Side-chain changes in a minibinder against AlkB homolog 4

The target is alpha-ketoglutarate-dependent dioxygenase alkB 4 from tetrapods, possibly a single domain of it. Its site is a largely hydrophobic stretch of beta strands whose backbone can pair with a binder's strands, bordered by loops, short helical segments and several arginines.

Target sequence: MVRLMDRDPWKLSQSGRRKQDYGPKVNFRKQKLKMADFRGLPSFSREVVQRMGLYPGLEGFQPVEQCNLDYSPERGSAIDPHLDDAWLWGERLVSLNLLSPTVVSMCREAPGSLLLSSAPAAGPEAYADCLIAPSRSVLCQEVEVAIPVPCRSLLVLAGAARHQWTHAIHRRHIEARRVCATFRELSAEFCPGGRQQEVGHELLQIALSFQGRPV

Starting binder, 63 residues: MSDDDKGYEITKVKAVVSSSGDDGLALTSTLYDENGKEKMKTILILFDPPDPDKFQLYVKIKR

Predicted starting complex, target first:
């Protein structure tokens, strides 16, 4: 997959990243979009996109947007803490991780608490030691959740992880070239029964033609 | 995890395995509050699965 991505030009992006976009031209502030030169997702993503629906949490997932991102330690690549747009993009954010592992770091802006316990030791840790293991309540604002993301894995963010926890990749967690493909589905406004269902239908038809080149 | 996380306490949170059985493993990780209410859930699908017992989330306590 990365070899096929590298056949097309990479554009400079924020925070030392390079990108290739497959999607409509969007103004999120004004909530306007145009199909413009969007001709579909790349053909090399067809198989992964068609298989996604087989995995837990991805039933019926049909992406209309793909962004390829190239991270390099030499460029000081990172992505700052953020929430993805929820006007256009739906409930599930999907990221395919390639070339090298990384860590996705998540913080919660809203109040709340977590009940944490010690991770069990390896082996038959579920017996007496787990029964006496301490638990600790912490405030969500006091924590940062680190998700190790292996090479050749698919991370799915939905629900609270999508809407209430910002996600980032700290610069220190980019130790070698890392490439991802991010996939986004449409929000309910653009799905059948939604206010913009006709635009959403057109977007889906274009995206799943798999005829696209980076826009 | 990097030692550059100075001033944080690190607690491991083990992922719960939920297998699809076809092309890899699906690992679901869930964090709860004191009342058992879900506060965060993520799904990680592994195409070249390592030992699933070695996968863990980490919670860093800021000071």
């Amino acid at each position: 997959m990365v070899r096929l991505m590298d056949r097309d030009p990479w554009k400079l992006s924020q925070s030392g990243r390079r990108k290739q976009d497959y999607g409509p031209k969007v103004n999120f502030r004004k909530q306007k979009l145009k199909m413009a030169d969007f001709r579909g997702l790349p053909s090399f993503s067809r198989e992964v996109v068609q298989r996604m629906g087989l995995y837990p949490g991805l039933e019926g997932f049909q992406p209309v947007e793909q962004c390829n991102l190239d991270y390099s330690p030499e460029r000081g690549s990172a992505i700052d803490p953020h929430l993805d747009d929820a006007w256009l993009w739906g409930e599930r954010l999907v990221s395919l991780n390639l070339l090298s592992p990384t860590v996705v770091s998540m913080c919660r802006e809203a109040p709340g608490s977590l009940l944490l316990s010690s991770a069990p030791a390896a082996g038959p840790e579920a017996y007496a030691d787990c029964l006496i293991a301490p638990s600790r309540s912490v405030l969500c604002q006091e924590v940062e959740v680190a998700i190790p993301v292996p090479c050749r894995s698919l991370l799915v963010l939905a629900g609270a992880a999508r809407h209430q926890w910002t996600h980032a990749i700290h610069r220190r967690h980019i130790e070698a070239r890392r490439v991802c493909a991010t996939f986004r589905e449409l929000s309910a406004e653009f799905c059948p029964g939604g206010r913009q269902q006709e635009v959403g239908h057109e977007l889906l038809q274009i995206a799943l033609s798999f005829q696209g080149r980076p826009v | 995890m990097s030692d550059d996380d100075k001033g944080y306490e690190i607690t491991k949170v083990k992922a719960v395995v939920s297998s699809s059985g076809d092309d890899g493993l699906a690992l679901t990780s869930t964090l709860y509050d004191e009342n058992g209410k879900e506060k965060m859930k993520t799904i990680l699908i592994l195409f070249d699965p390592p030992d699933p017992d070695k996968f863990q989330l980490y919670v860093k306590i800021k000071r």

All structures and effects on binding described here come from computer prediction, not laboratory measurement.

In the starting model, the binder's fourth strand pairs with target Leu154 and Val156, its fifth with target Glu142, Glu144 and Ala146, and its third with target Leu115. Each trial mutates the running best binder, initially this starting design, and is compared with it.

1. Should threonine 11 to histidine, aspartate 23 to glutamate and isoleucine 45 to leucine be adopted, the target is predicted to be held more weakly. Beforehand, binder Thr11 grazes target Ser117, binder Asp23 forms a salt bridge with target Arg51, and binder Ile45 rests against target Tyr55 and Leu154. The variant cannot be placed reliably on the target, so its contacts are unknown, and no one mutation can be blamed.

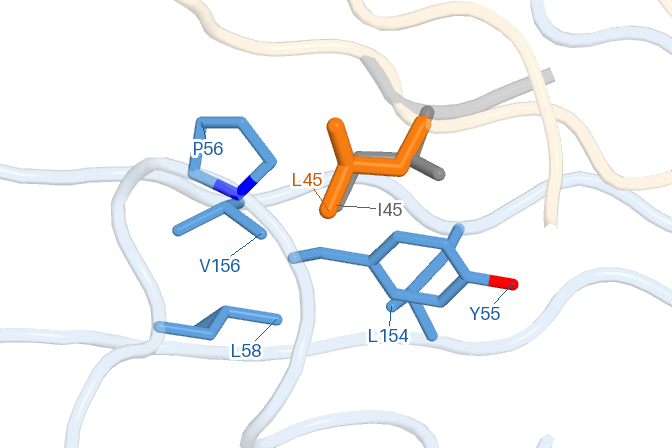
Binder isoleucine 45 to leucine near target Tyr55, Leu154 and Val156, with the old side chain gray, the new one orange and target residues blue. Throughout, dashed lines are the polar contacts of just the one model drawn; only those that persist from model to model count as bonds in the text.

2. The aspartate 48 to phenylalanine variant keeps about the same predicted affinity. This binder loop residue trades a salt bridge with target Arg152 for packing against the same arginine. Arginine can partner either a carboxylate or an aromatic ring, which may explain the even exchange. The mutation is not kept.

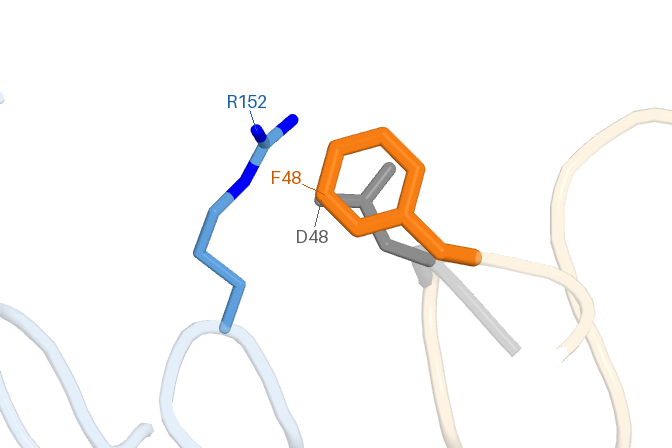
Binder aspartate 48 to phenylalanine beside target Arg152.

3. In brief, the prediction for isoleucine 43 to tyrosine, phenylalanine 47 to tyrosine and isoleucine 61 to histidine is far worse. Originally, binder Ile43 lies against target Val156, binder Phe47 nestles among target residues including Tyr55, Leu96 and Leu154, and binder Ile61 skims the surface around target Val138. No dependable complex emerges for the variant. All three mutations bring polar groups toward largely nonpolar surfaces, a possible cost, but their effects cannot be separated.

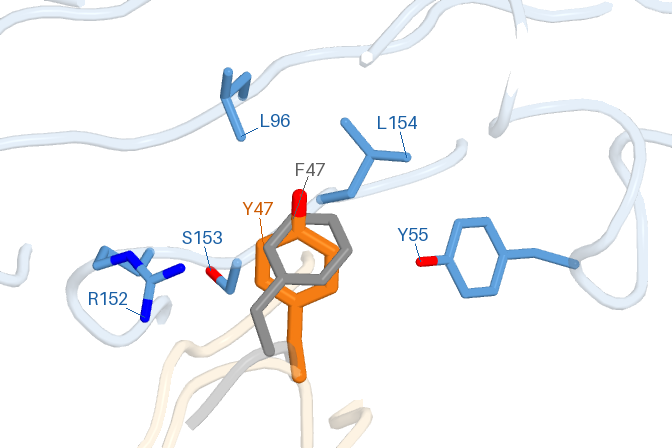
Binder phenylalanine 47 to tyrosine, overlaid on the earlier pose, with target Tyr55, Leu96 and Leu154.

4. With tyrosine 32 to serine, aspartate 33 to asparagine and leucine 44 to alanine, computed affinity is far lower than that of the running best. Binder Tyr32 pairs through its backbone with target Leu115, binder Asp33 makes only glancing contact nearby, and binder Leu44 covers target Pro150, Ser153 and Leu155. Alanine may leave that patch underfilled, although the variant's placement is uncertain and the other mutations could contribute.

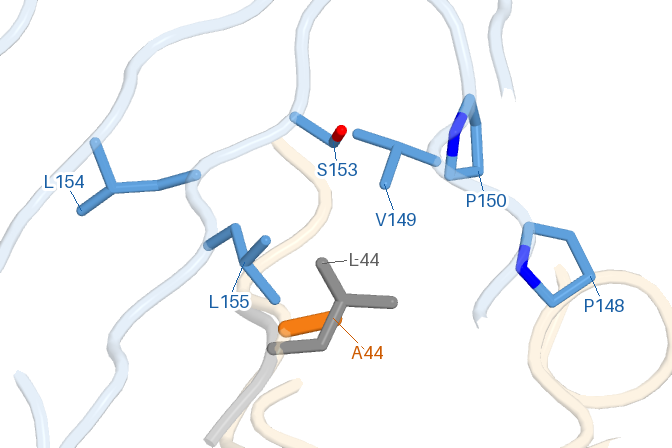
Binder leucine 44 to alanine near target Pro150, Ser153 and Leu155.

5. Grafting isoleucine 43 to arginine onto the running best greatly loosens its predicted grip. Binder Ile43, in the fourth strand, both hydrogen-bonds to the backbone of target Val156 and packs against that residue. With arginine, no trustworthy binding arrangement appears. A long, charged side chain probably suits this nonpolar stretch of paired strands poorly.

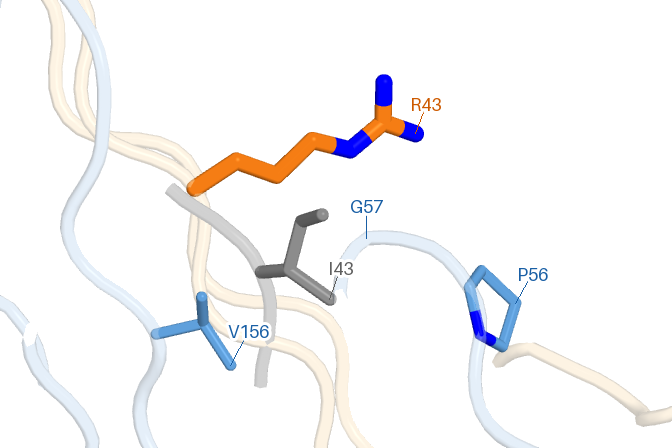
Binder isoleucine 43 to arginine, overlaid on the earlier pose, with target Pro56, Gly57 and Val156.

6. Should isoleucine 45 to glutamate be adopted, the target is expected to be held more weakly. Binder Ile45 pairs with the backbone of target Leu154 while its side chain meets target Tyr55 and Leu154. The glutamate's contacts cannot be assigned with confidence, but stripping water from a carboxylate to set it on this hydrophobic surface is likely to be costly.

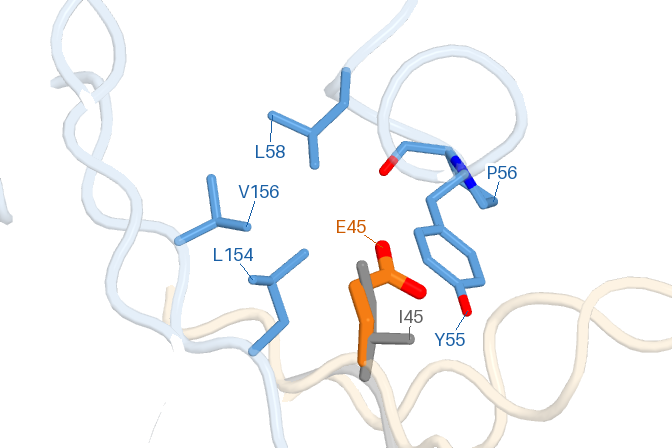
Binder isoleucine 45 to glutamate near target Tyr55, Leu154 and Val156.

7. The phenylalanine 47 to isoleucine variant roughly retains its modelled affinity. This binder loop position keeps its backbone hydrogen bond and packing with target Arg152, but gives up packing with target Tyr55, Leu96, Ser153 and Leu154. Elsewhere, binder Phe55 gains contact with target Pro150. For all its neighbors, the ring at position 47 appears replaceable by a smaller hydrophobic group. The running best is unchanged.

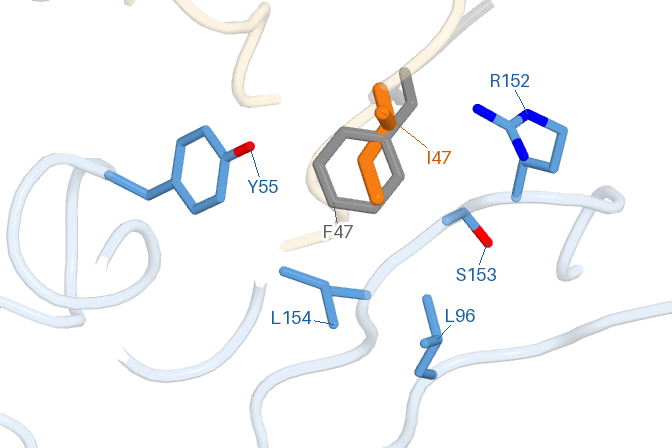
Binder phenylalanine 47 to isoleucine among target Tyr55, Leu96, Arg152 and Leu154.

8. Put simply, valine 59 to alanine is predicted to be much worse. Binder Val59, in the fifth strand, sits against target Leu116 and Val143, and the alanine variant has no well-defined position on the target. Losing the valine's branches probably leaves a gap between binder residues 58 and 60, both of which pair with the target's backbone.

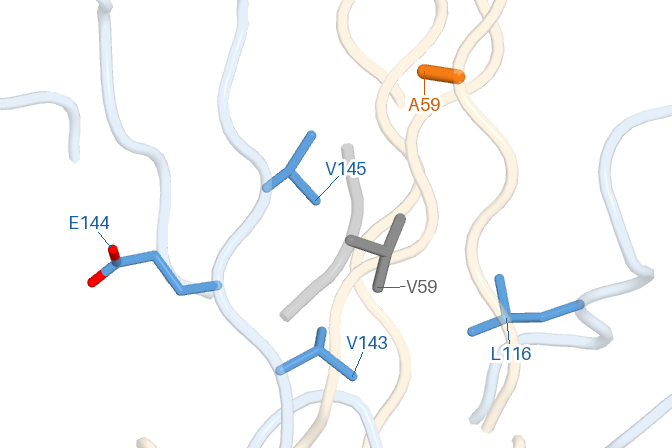
Binder valine 59 to alanine, overlaid on the earlier pose, with target Leu116 and Val143.

9. For threonine 42 to arginine with isoleucine 45 to leucine, predicted affinity falls far below that of the running best. Binder Thr42 ordinarily touches target Ile147, and binder Ile45 touches target Tyr55 and Leu154. The new complex is too uncertain to interpret. A bulky charge beside target Ile147 is a plausible problem, but the leucine, also present in trial 1, may share responsibility.

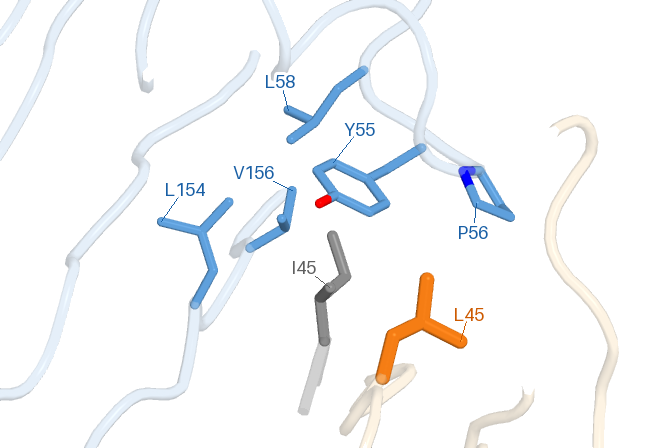
Binder isoleucine 45 to leucine, overlaid on the earlier pose, with target Tyr55 and Leu154.

10. Grafting serine 20 to alanine onto the running best greatly improves its predicted grip. In the binder's second strand, Ser20 only brushes target Leu54 and Tyr55, whereas Ala20 settles against that tyrosine. Removing the hydroxyl probably lets a small nonpolar surface meet the ring without burying a polar group. Other contacts shift too: binder Phe55 reaches target Pro150 as binder Leu44 leaves it, and binder Asp4 replaces Asp5 in the salt bridge to target Arg172. This variant becomes the running best.

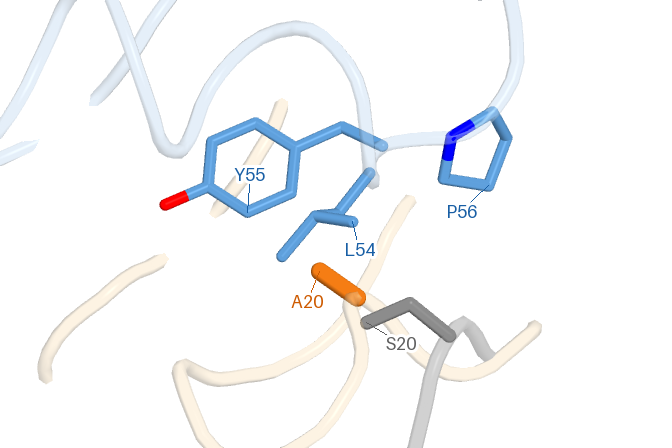
Binder serine 20 to alanine beside target Leu54, Tyr55 and Pro56.

11. Should glutamate 34 to asparagine be adopted, the target is predicted to be held about as tightly. The shorter, neutral side chain in this binder loop loses packing with target Leu115 and Ser137 but still hydrogen-bonds to that serine. The negative charge therefore seems unnecessary. Binder Glu34 stays.

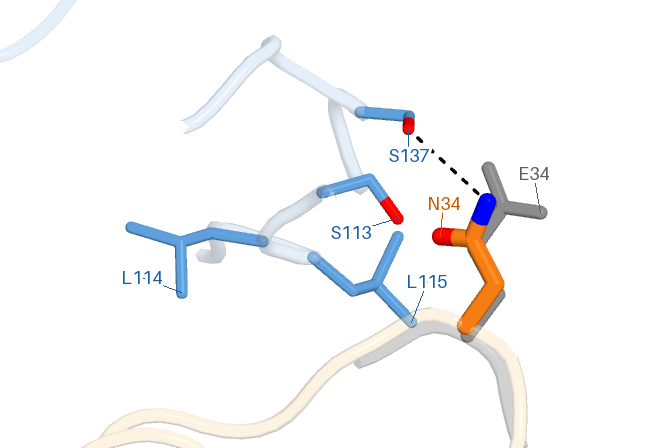
Binder glutamate 34 to asparagine near target Ser113, Leu115 and Ser137.

12. The leucine 57 to alanine variant keeps much the same computed affinity. Binder Leu57, in the loop before the fifth strand, leans on target Val145 and Ile147, while alanine scarcely reaches the surface. Binder Leu31 and Leu44 pick up contacts with target Val145 and Val149, respectively, which may compensate. The mutation is not carried forward.

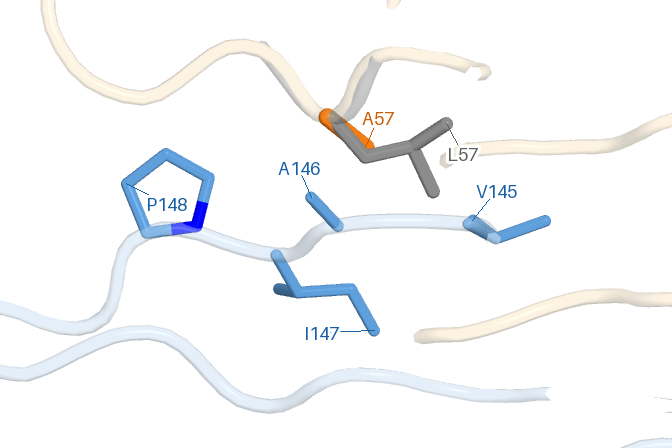
Binder leucine 57 to alanine near target Val145, Ile147 and Pro148.

13. In a word, the prediction for phenylalanine 55 to valine, tyrosine 58 to glutamate and isoleucine 61 to valine is better. Binder Val55 still meets target Pro150. Binder Glu58 retains the backbone hydrogen bond to target Ala146 but lacks the tyrosine's packing with target Ala146 and Pro148. Binder Val61 keeps target Val138 and loses target Leu116, and binder Lys60 loses its salt bridge to target Glu144. These contacts do not explain the gain. All three mutations enter the running best.

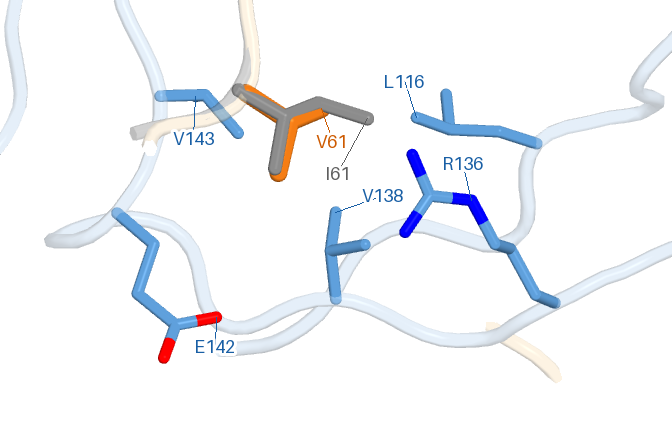
Binder isoleucine 61 to valine near target Leu116, Val138 and Val143.

14. With aspartate 4 to glutamine, expected affinity is similar to that of the running best. Binder Asp4, in the N-terminal loop, forms a salt bridge with target Arg172, whereas glutamine makes no lasting contact. That ion pair seems to add little, perhaps because water competes for both charges. The aspartate remains.

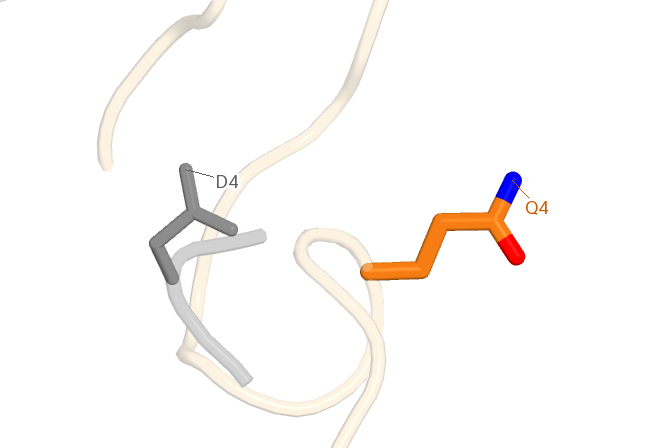
Binder aspartate 4 to glutamine, with the old binder overlaid on the new pose and no target residue near enough to draw.

15. Grafting leucine 44 to isoleucine and proline 50 to isoleucine onto the running best improves its modelled grip. Binder Leu44 packs only against target Leu155, while Ile44 also reaches target Val149 and Ser153. In the following binder loop, Pro50 has no stable contact, but Ile50 meets target Pro150. Fuller coverage of this patch may outweigh the loss of packing between binder Ile43 and target Val156. Neither mutation can be credited alone, and both are carried forward.

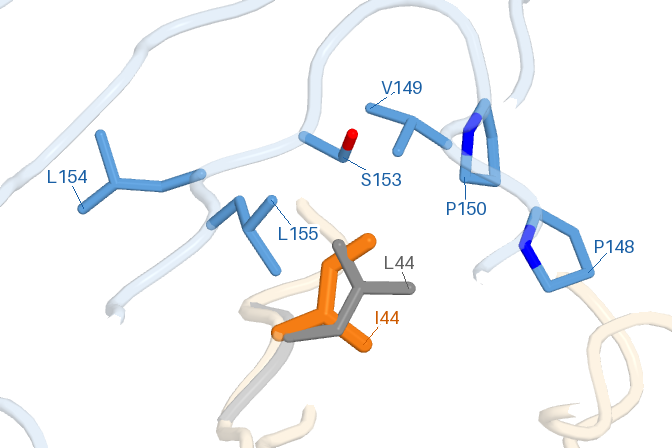
Binder leucine 44 to isoleucine among target Val149, Ser153 and Leu155.

16. Should isoleucine 44 to tyrosine be adopted, the target is predicted to be held less tightly. The ring keeps contact with target Leu155 but exchanges target Val149 and Ser153 for Ile147. Farther away, binder Ala20 loses its packing against target Tyr55. The larger side chain may fit only by shifting the binder. The running best retains Ile44.

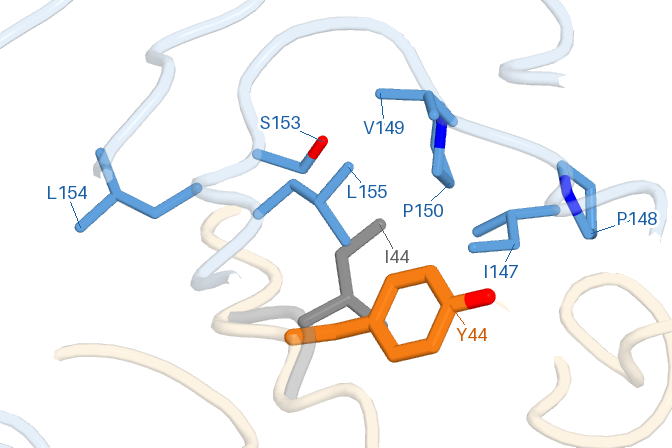
Binder isoleucine 44 to tyrosine near target Ile147, Val149, Ser153 and Leu155.

17. The variant with serine 18 to phenylalanine and glutamate 58 to tryptophan loses a great deal of predicted affinity. Binder Phe18 presses on target Pro56, which the serine hardly reaches, and binder Trp58 adds contact with target Pro148 while preserving the backbone bond to target Ala146. However, target Tyr55 loses its packing with binder Ala20 and its hydrogen bond with binder Asp23. Either ring, or both, may gain local contact at the expense of the overall fit. Neither is kept.

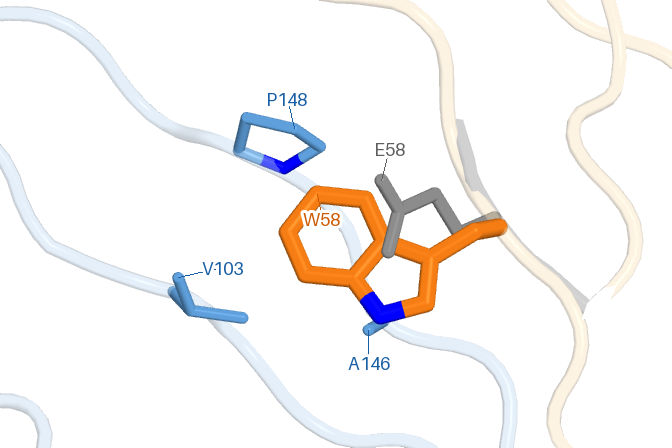
Binder glutamate 58 to tryptophan near target Val103, Ala146 and Pro148.

The best design overall is that of trial 15, which has a confidently modelled interface and is predicted to bind far better than the start. It carries serine 20 to alanine, leucine 44 to isoleucine, proline 50 to isoleucine, phenylalanine 55 to valine, tyrosine 58 to glutamate and isoleucine 61 to valine.

Final binder: MSDDDKGYEITKVKAVVSSAGDDGLALTSTLYDENGKEKMKTIIILFDPIDPDKVQLEVKVKR

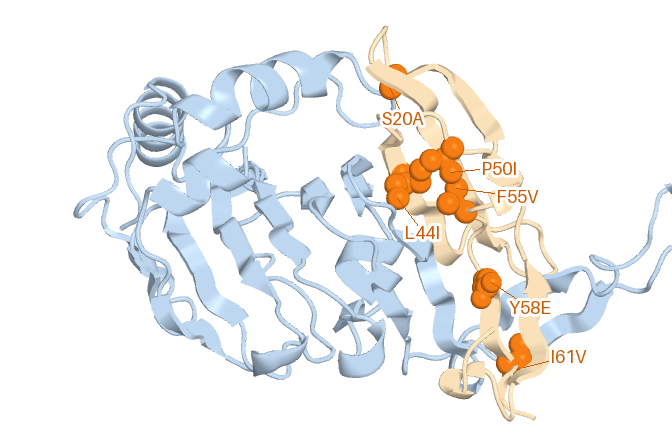
The whole final complex, with the target pale blue, the binder pale orange and side chains that differ from the start as orange spheres.

The predictions favor a binder that pairs its strands with the target's backbone and lines them with compact hydrophobic side chains. Binder positions 43 and 45, opposite target Val156 and Leu154, prefer isoleucine to the charged residues tried. Binder position 59 favors valine over alanine against target Leu116 and Val143. Binder position 20 does much better with alanine than serine beside target Tyr55, and binder position 44 prefers isoleucine to tyrosine near target Val149 and Leu155. Binder Ile50, Val55, Glu58 and Val61 are supported only as parts of combinations.

Binder loop positions 4, 34, 47, 48 and 57 tolerate the single replacements tried, even when a salt bridge or some packing disappears. What the predictions discourage is placing charge on the hydrophobic stretch of the fourth strand, shrinking binder Val59, and adding bulky rings that come at the cost of contact between binder Ala20 and target Tyr55.